Side-chain replacements in a minibinder against an IS110 family transposase

The starting design is a helical minibinder of 91 residues that rests its second and third helices against an IS110 family transposase from Erysipelotrichales, of which the sequence here may be a single domain. All structures are computed, and every outcome is an assessment of the modelled interface rather than a measurement.

Target sequence: MMEGPIISIDVSNGNSHYILFEKNNKKVGGVHKINHDVEGFAHLKTDIKMLSDKVGEEVCVVYEATGVYTRPLQRFLEKNDIKKYIISPLESARKRKEGIHSKKTDKLDPIAISKVYYDRQ

Starting design: NKELKKSFEKLLKKLEKLEKKGPSSDDVWEAAFKMNSIFFKVFGEKDPEKLSKYADFLLDILSSYKKNGKKDPKKAIRDLRRLLERARKEQ

The two are predicted to dock like this:
Amino acid sequence: MMEGPIISIDVSNGNSHYILFEKNNKKVGGVHKINHDVEGFAHLKTDIKMLSDKVGEEVCVVYEATGVYTRPLQRFLEKNDIKKYIISPLESARKRKEGIHSKKTDKLDPIAISKVYYDRQ
Amino acid sequence: NKELKKSFEKLLKKLEKLEKKGPSSDDVWEAAFKMNSIFFKVFGEKDPEKLSKYADFLLDILSSYKKNGKKDPKKAIRDLRRLLERARKEQ
Repeated sequence: MMEGPIISIDVSNGNSHYILFEKNNKKVGGVHKINHDVEGFAHLKTDIKMLSDKVGEEVCVVYEATGVYTRPLQRFLEKNDIKKYIISPLESARKRKEGIHSKKTDKLDPIAISKVYYDRQ
Repeated sequence: NKELKKSFEKLLKKLEKLEKKGPSSDDVWEAAFKMNSIFFKVFGEKDPEKLSKYADFLLDILSSYKKNGKKDPKKAIRDLRRLLERARKEQ
């Protein structure tokens, strides 16, 4: 049962948008946008630490497997030993069938990504 | 730029109000996340060393607040306000 804090990340080519969650249905602030560069990842790293310090638990970074676009983020997370969960194509497809929240383009936004994570048993 | 100056001014006014009225713990964290965003916008590409410096100062304030059992949000808000004023002067 996944109840801890996460950062849900919508990964695009060269940039990402993310939202911080303390727990299921409890966002912190709004949407953040970063480029996949040193400054953007430093910003993300600071948000991770602040969220962890606020909640008192390790943060998990959650994102959808979108092929080559995720490699800069993946490298950053691995280099810094940051906990991550990568949503599988099966999990993504199941979420899309539950509603009409996303278009036929099939990319989940950060809120939908968080629901996939937290709806895991 | 104009949007950035507005963000600075808005947050500074909010911190001044919170310092006078007695902030909650949630106010401390909300302010900290907003400050991290502002520091990224101000120093990001322009001055990575200052970005790192101000991120570290921010984390030090929060570490002190956490270490003190989160029992003094007024001091934390005052420290955050002073840090934000310093950042404004150094941009």

The site consists mainly of one target helix, with neighbouring strands and a loop. From the binder's second helix, Trp29 lies against target Asp53 and Lys54, and Phe33 meets a hydrophobic patch of Leu20, Val28, Met50 and Leu51. The binder's Asn36 hydrogen bonds to target His43 and Asp47, while its Phe40 covers Ile34, Glu39, Gly40 and His43.

From the third helix, Pro48 and Leu51 touch target Glu39, Leu58 and Leu62 touch Met50, and Leu59 rests on Thr46 and Lys49. The binder's Lys66 forms a salt bridge with target Asp53, and its Lys70, in a loop, hydrogen bonds to the backbone of Lys54. Each mutant below is built on and compared with the working design, the best found up to that point. Replacements always refer to the binder.

The first mutant, Met35Ala, gives a predicted gain. Neither side chain at this position in the second helix makes steady contact with the target, so contacts do not explain the result. Alanine favors helices and might help indirectly. The replacement enters the working design.

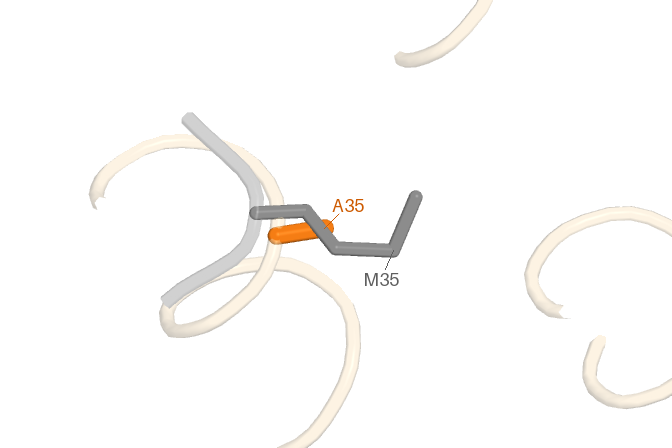
Met35Ala has no target residue near enough to draw; in the close-ups, the old side chain is gray, the new one orange and target residues blue. Here and below, any dashes link polar atoms that lie close in one sampled model; a bond that most other predictions lack is treated as absent in the text.

With Phe40His and Lys66Ala together, computed binding goes down. Histidine keeps contact with target Glu39 and His43 and adds a hydrogen bond to Glu39, but gives up Ile34 and Gly40. Ala66 hardly reaches target Asp53, and the salt bridge is gone. Elsewhere, binder Phe33 gains contact with Asp47, but Asn36 loses its hydrogen bond to His43 and Pro48 leaves Glu39. This mutant alone cannot apportion the loss, and neither replacement is kept.

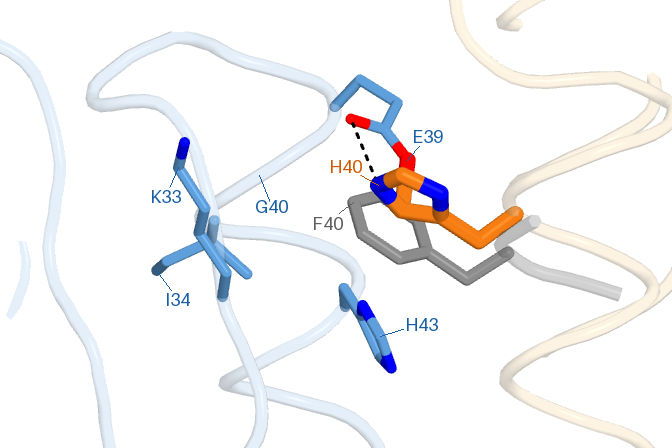
Phe40His is shown with target Lys33, Ile34, Glu39, Gly40 and His43.

Phe40His by itself brings a large predicted loss. The binder can no longer be placed reliably on the target, so there are no new contacts to read. A smaller, more polar ring is probably a poor cover for the surface around target Ile34 and Gly40. Why the mutant that also carried Ala66 fared less badly is unclear. Phe40 stays.

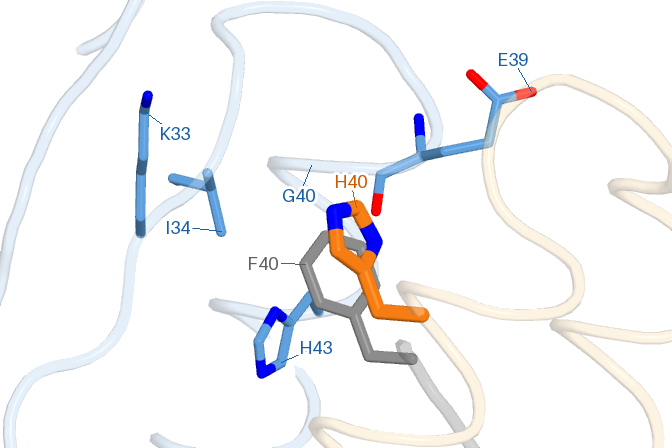
Phe40His, as a single replacement, appears beside target Lys33, Ile34, Glu39, Gly40 and His43.

The mutant combining Leu51Met and Leu59Val scores far below the working design. The leucines had rested on target Glu39 and on Thr46 and Lys49, respectively, and without them the docking becomes uncertain. Methionine is more flexible than leucine, while valine is shorter and less suited to a helix. Either could be responsible, and both are discarded.

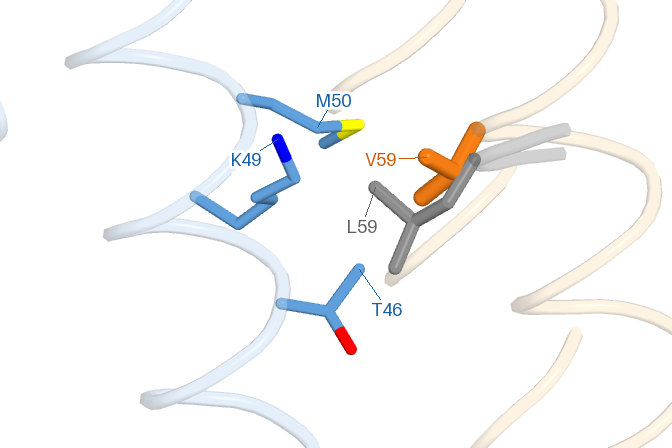
Leu59Val is shown near target Thr46, Lys49 and Met50.

Phe33Glu is predicted to destabilize the complex severely. The ring had packed against target Leu20, Val28, Met50 and Leu51, and the mutant has no dependable binding mode. Burying a carboxylate among such side chains would strip it of water without offering a polar partner, a likely reason for the loss. Phe33 is retained.

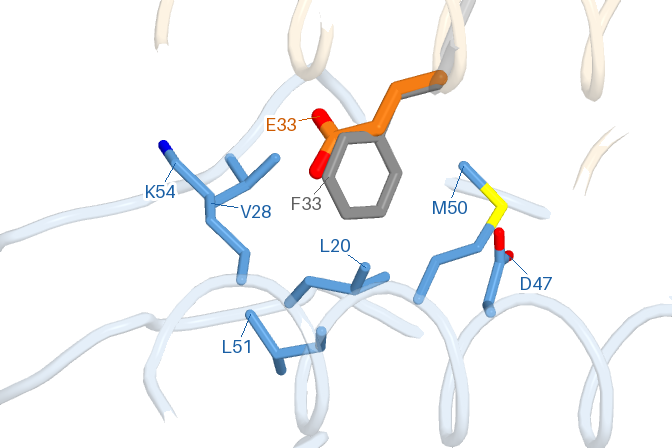
Phe33Glu is laid onto the earlier design's pose, with target Leu20, Val28, Asp47, Met50, Leu51 and Lys54.

Computed binding goes up with Ser37Asp. Serine only grazed target His43, whereas aspartate hydrogen bonds to His32 on a target strand. A carboxylate is a good acceptor for a histidine NH, and this pairing plausibly accounts for the gain. The working design now carries Ala35 and Asp37.

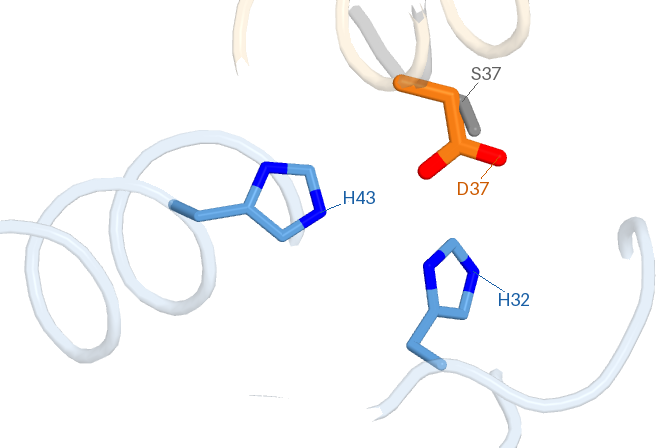
Ser37Asp is shown with target His32 and His43.

The mutant with Phe40Tyr and Ser52Phe is expected to be a much stronger binder. Tyrosine preserves the ring's contacts with target Ile34, Glu39, Gly40 and His43 and adds a hydrogen bond to the backbone of Asn35. Ser52, in the third helix, had no steady contact, but phenylalanine reaches target Ala42, whose small side chain leaves room for a ring. Binder Lys66 also comes near the like charge of target Lys49, evidently a tolerable cost. The added hydrogen bond and the added packing may both contribute, and their shares cannot be separated. Both replacements are carried forward.

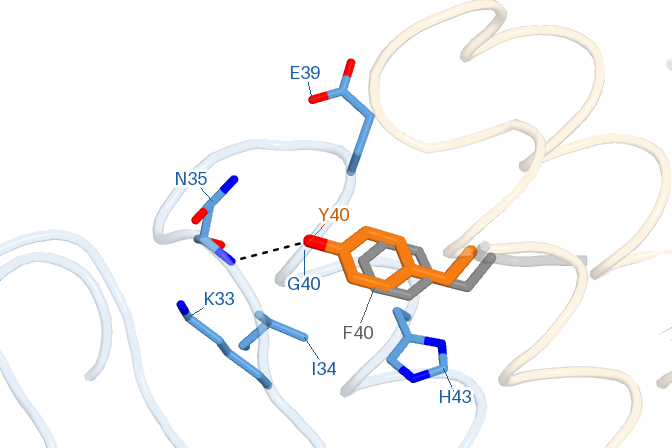
Phe40Tyr is shown among target Lys33, Ile34, Asn35, Glu39, Gly40 and His43.

Gly44Ala with Gln91Asn leaves computed binding essentially unchanged. The new methyl group at position 44 settles against target Glu39, which glycine only brushed, while the terminal residue 91 has no steady contact in either form. An extra contact evidently need not bring a gain, and the working design stays as it is.

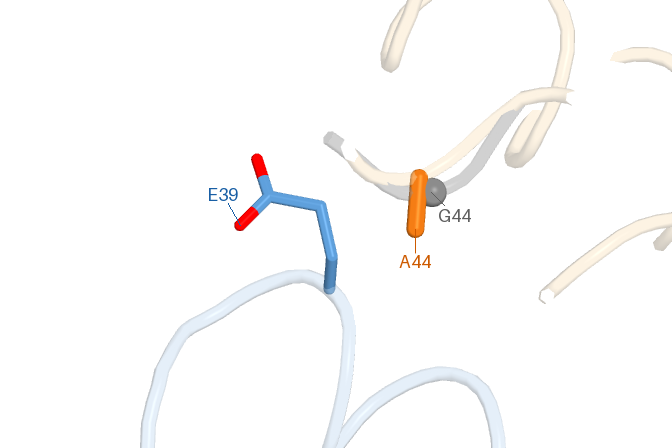
Gly44Ala is shown next to target Glu39.

Leu51Phe produces a large predicted loss. The binder's leucine lay against target Glu39, and with phenylalanine no trustworthy arrangement of the complex emerges. A rigid ring may not fit this space. Together with the earlier mutant containing methionine here, this suggests that shape matters as well as hydrophobicity, although that mutant also changed position 59. Leucine remains.

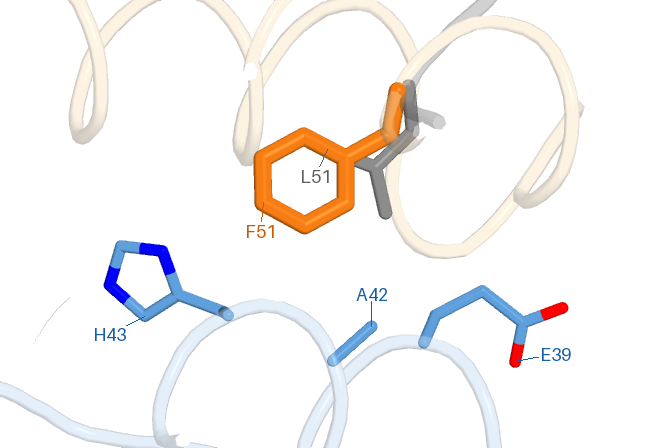
Leu51Phe is overlaid on the earlier design's pose, near target Glu39, Ala42 and His43.

Computed binding falls steeply with Phe33Leu. In the working design the ring touches target Asp47 as well as Leu20, Val28, Met50 and Leu51, whereas the mutant's placement is uncertain. Since leucine is also nonpolar, the charge of glutamate need not be the whole reason for the earlier loss. The patch seems to need the size and flat face of phenylalanine, which is kept.

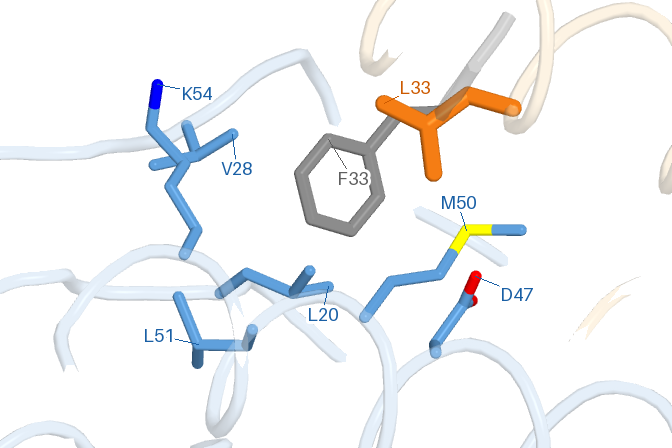
Phe33Leu is shown with target Leu20, Val28, Asp47, Met50, Leu51 and Lys54.

The Leu58Phe mutant is expected to be a much weaker binder. Leucine touched target Met50, and phenylalanine touches both Met50 and Thr46, so a simple loss of contact is not the explanation. The larger ring may crowd the interface or the binder's own helices. It is not adopted.

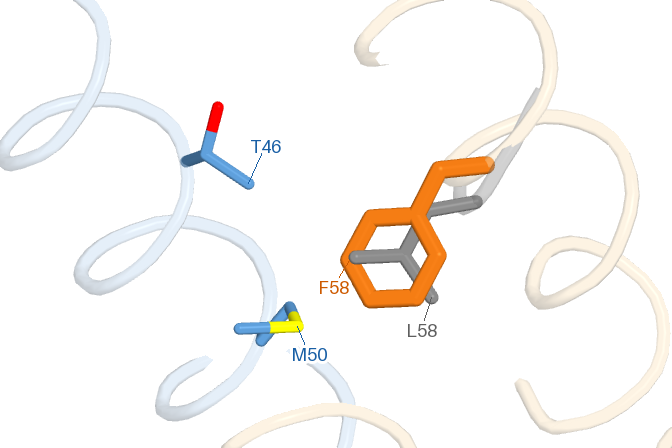
Leu58Phe is shown against target Thr46 and Met50.

Lys66Phe scores far below the working design. Lysine packed against target Asp53 and formed a salt bridge with it, despite the nearby Lys49. The mutant cannot be docked with confidence. A bulky nonpolar ring probably suits this charged edge poorly, but the missing salt bridge may not be the whole cause, since Ala66 did not deepen the loss seen with His40. Lys66 stays.

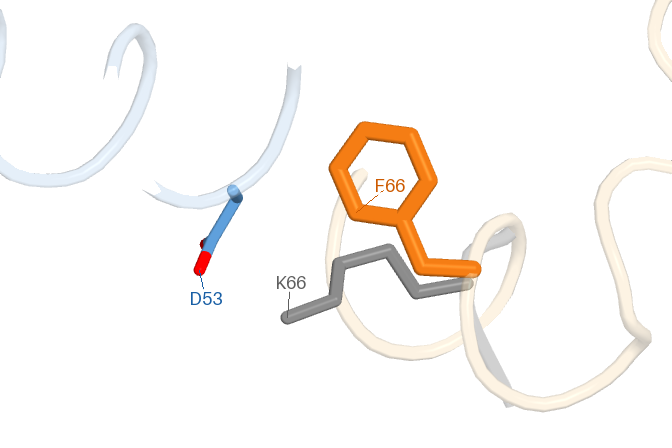
Lys66Phe is placed on the earlier design's pose, beside target Asp53.

Asp37Phe leads to a predicted loss. By this stage the binder's aspartate only skims target His32 and His43, and its earlier hydrogen bond is no longer evident. Phenylalanine packs against His32, yet the extra contact does not pay. The position may prefer a small polar group, with aspartate favored over serine, though the contacts leave the reason open. Aspartate is kept.

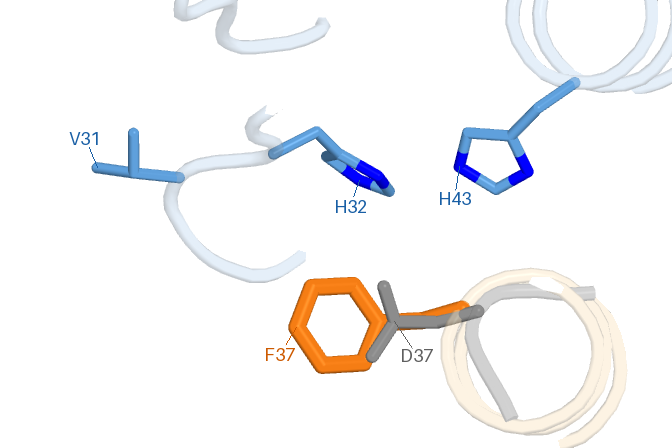
Asp37Phe is shown with target Val31, His32 and His43.

Together, Phe33Leu and Lys66Glu are predicted to destabilize the complex greatly. No reliable pose remains once the ring is taken from the patch around target Met50 and the charge facing Asp53 is reversed. Glutamate could repel that aspartate, but Phe33Leu already caused a large loss alone, so the effect of Lys66Glu is unknown. Neither is carried forward.

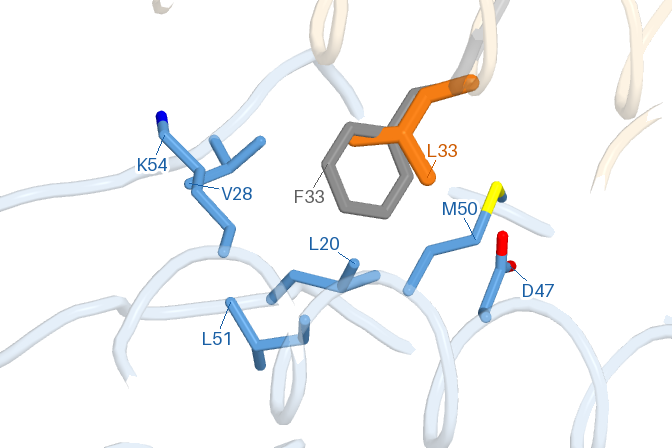
Phe33Leu from the double mutant is laid onto the earlier design's pose, with target Leu20, Val28, Asp47, Met50, Leu51 and Lys54.

With Tyr40Ala, computed binding drops sharply. A methyl group can neither span target Ile34, Glu39, Gly40 and His43 nor hydrogen bond to the Asn35 backbone, and the binder's position becomes ill defined. As with histidine, the result points to a need for a six-membered aromatic ring here. Tyr40 remains.

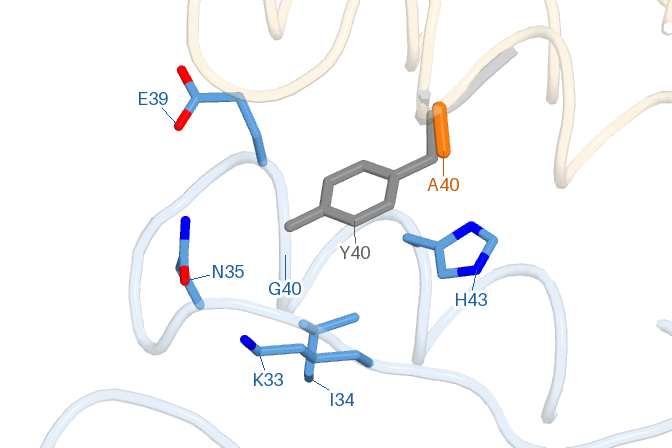
Tyr40Ala is superimposed on the earlier design's pose, with target Lys33, Ile34, Asn35, Glu39, Gly40 and His43.

Phe33Asp with Lys70Arg gives a large predicted loss. The mutant has no well-supported pose. Lys70 by now makes only glancing contact with target Asp53 and Lys54, and arginine preserves its charge. Aspartate in place of the ring on the hydrophobic patch is the likelier cause, given the other results at position 33, but this mutant does not isolate it. Both are dropped.

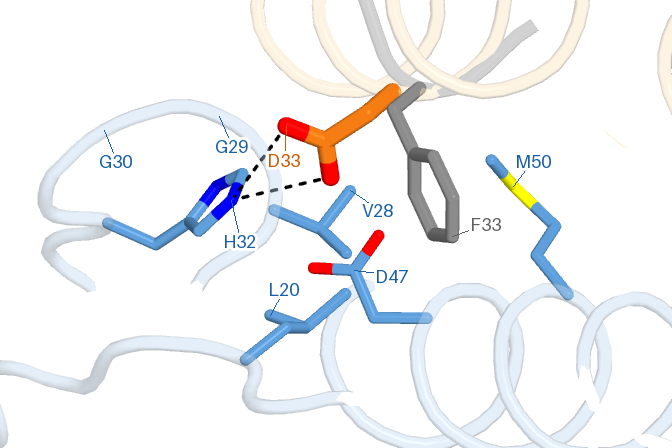
Phe33Asp is shown with target Leu20, Val28, Gly29, Gly30, His32, Asp47 and Met50.

The best design overall carries Met35Ala, Ser37Asp, Phe40Tyr and Ser52Phe. Its interface is modelled with confidence, and it is expected to be a much stronger binder than the starting design.

Final design: NKELKKSFEKLLKKLEKLEKKGPSSDDVWEAAFKANDIFYKVFGEKDPEKLFKYADFLLDILSSYKKNGKKDPKKAIRDLRRLLERARKEQ

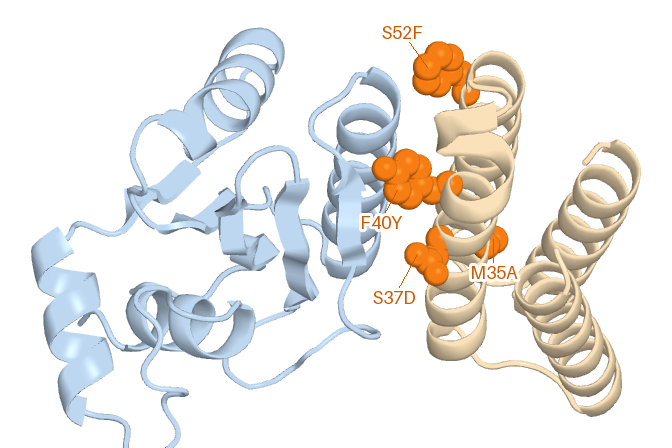
The whole final complex has the target in pale blue and the binder in pale orange, with side chains that differ from the start as orange spheres.

Against this target, the predictions favor an interface anchored by aromatic rings on the binder's second helix: phenylalanine at 33 on the patch of target Leu20, Val28, Met50 and Leu51, and tyrosine or phenylalanine at 40 over Ile34 and Gly40. The best combination pairs Tyr40, which reaches the target's Asn35 backbone, with Phe52 on Ala42. Alanine is preferred at binder position 35, aspartate at 37 near target His32, leucine at 51 and 58, and lysine at 66 opposite Asp53. The binder's Trp29, Asn36, Pro48, Leu59 and Leu62 complete the interface, though none was varied alone.

The predictions disfavor smaller or charged side chains at 33, histidine or alanine at 40, and phenylalanine at 37, 51, 58 or 66. Added bulk accompanies a predicted gain only opposite small or accommodating parts of the target, and a new contact is not in itself a sign of a better design.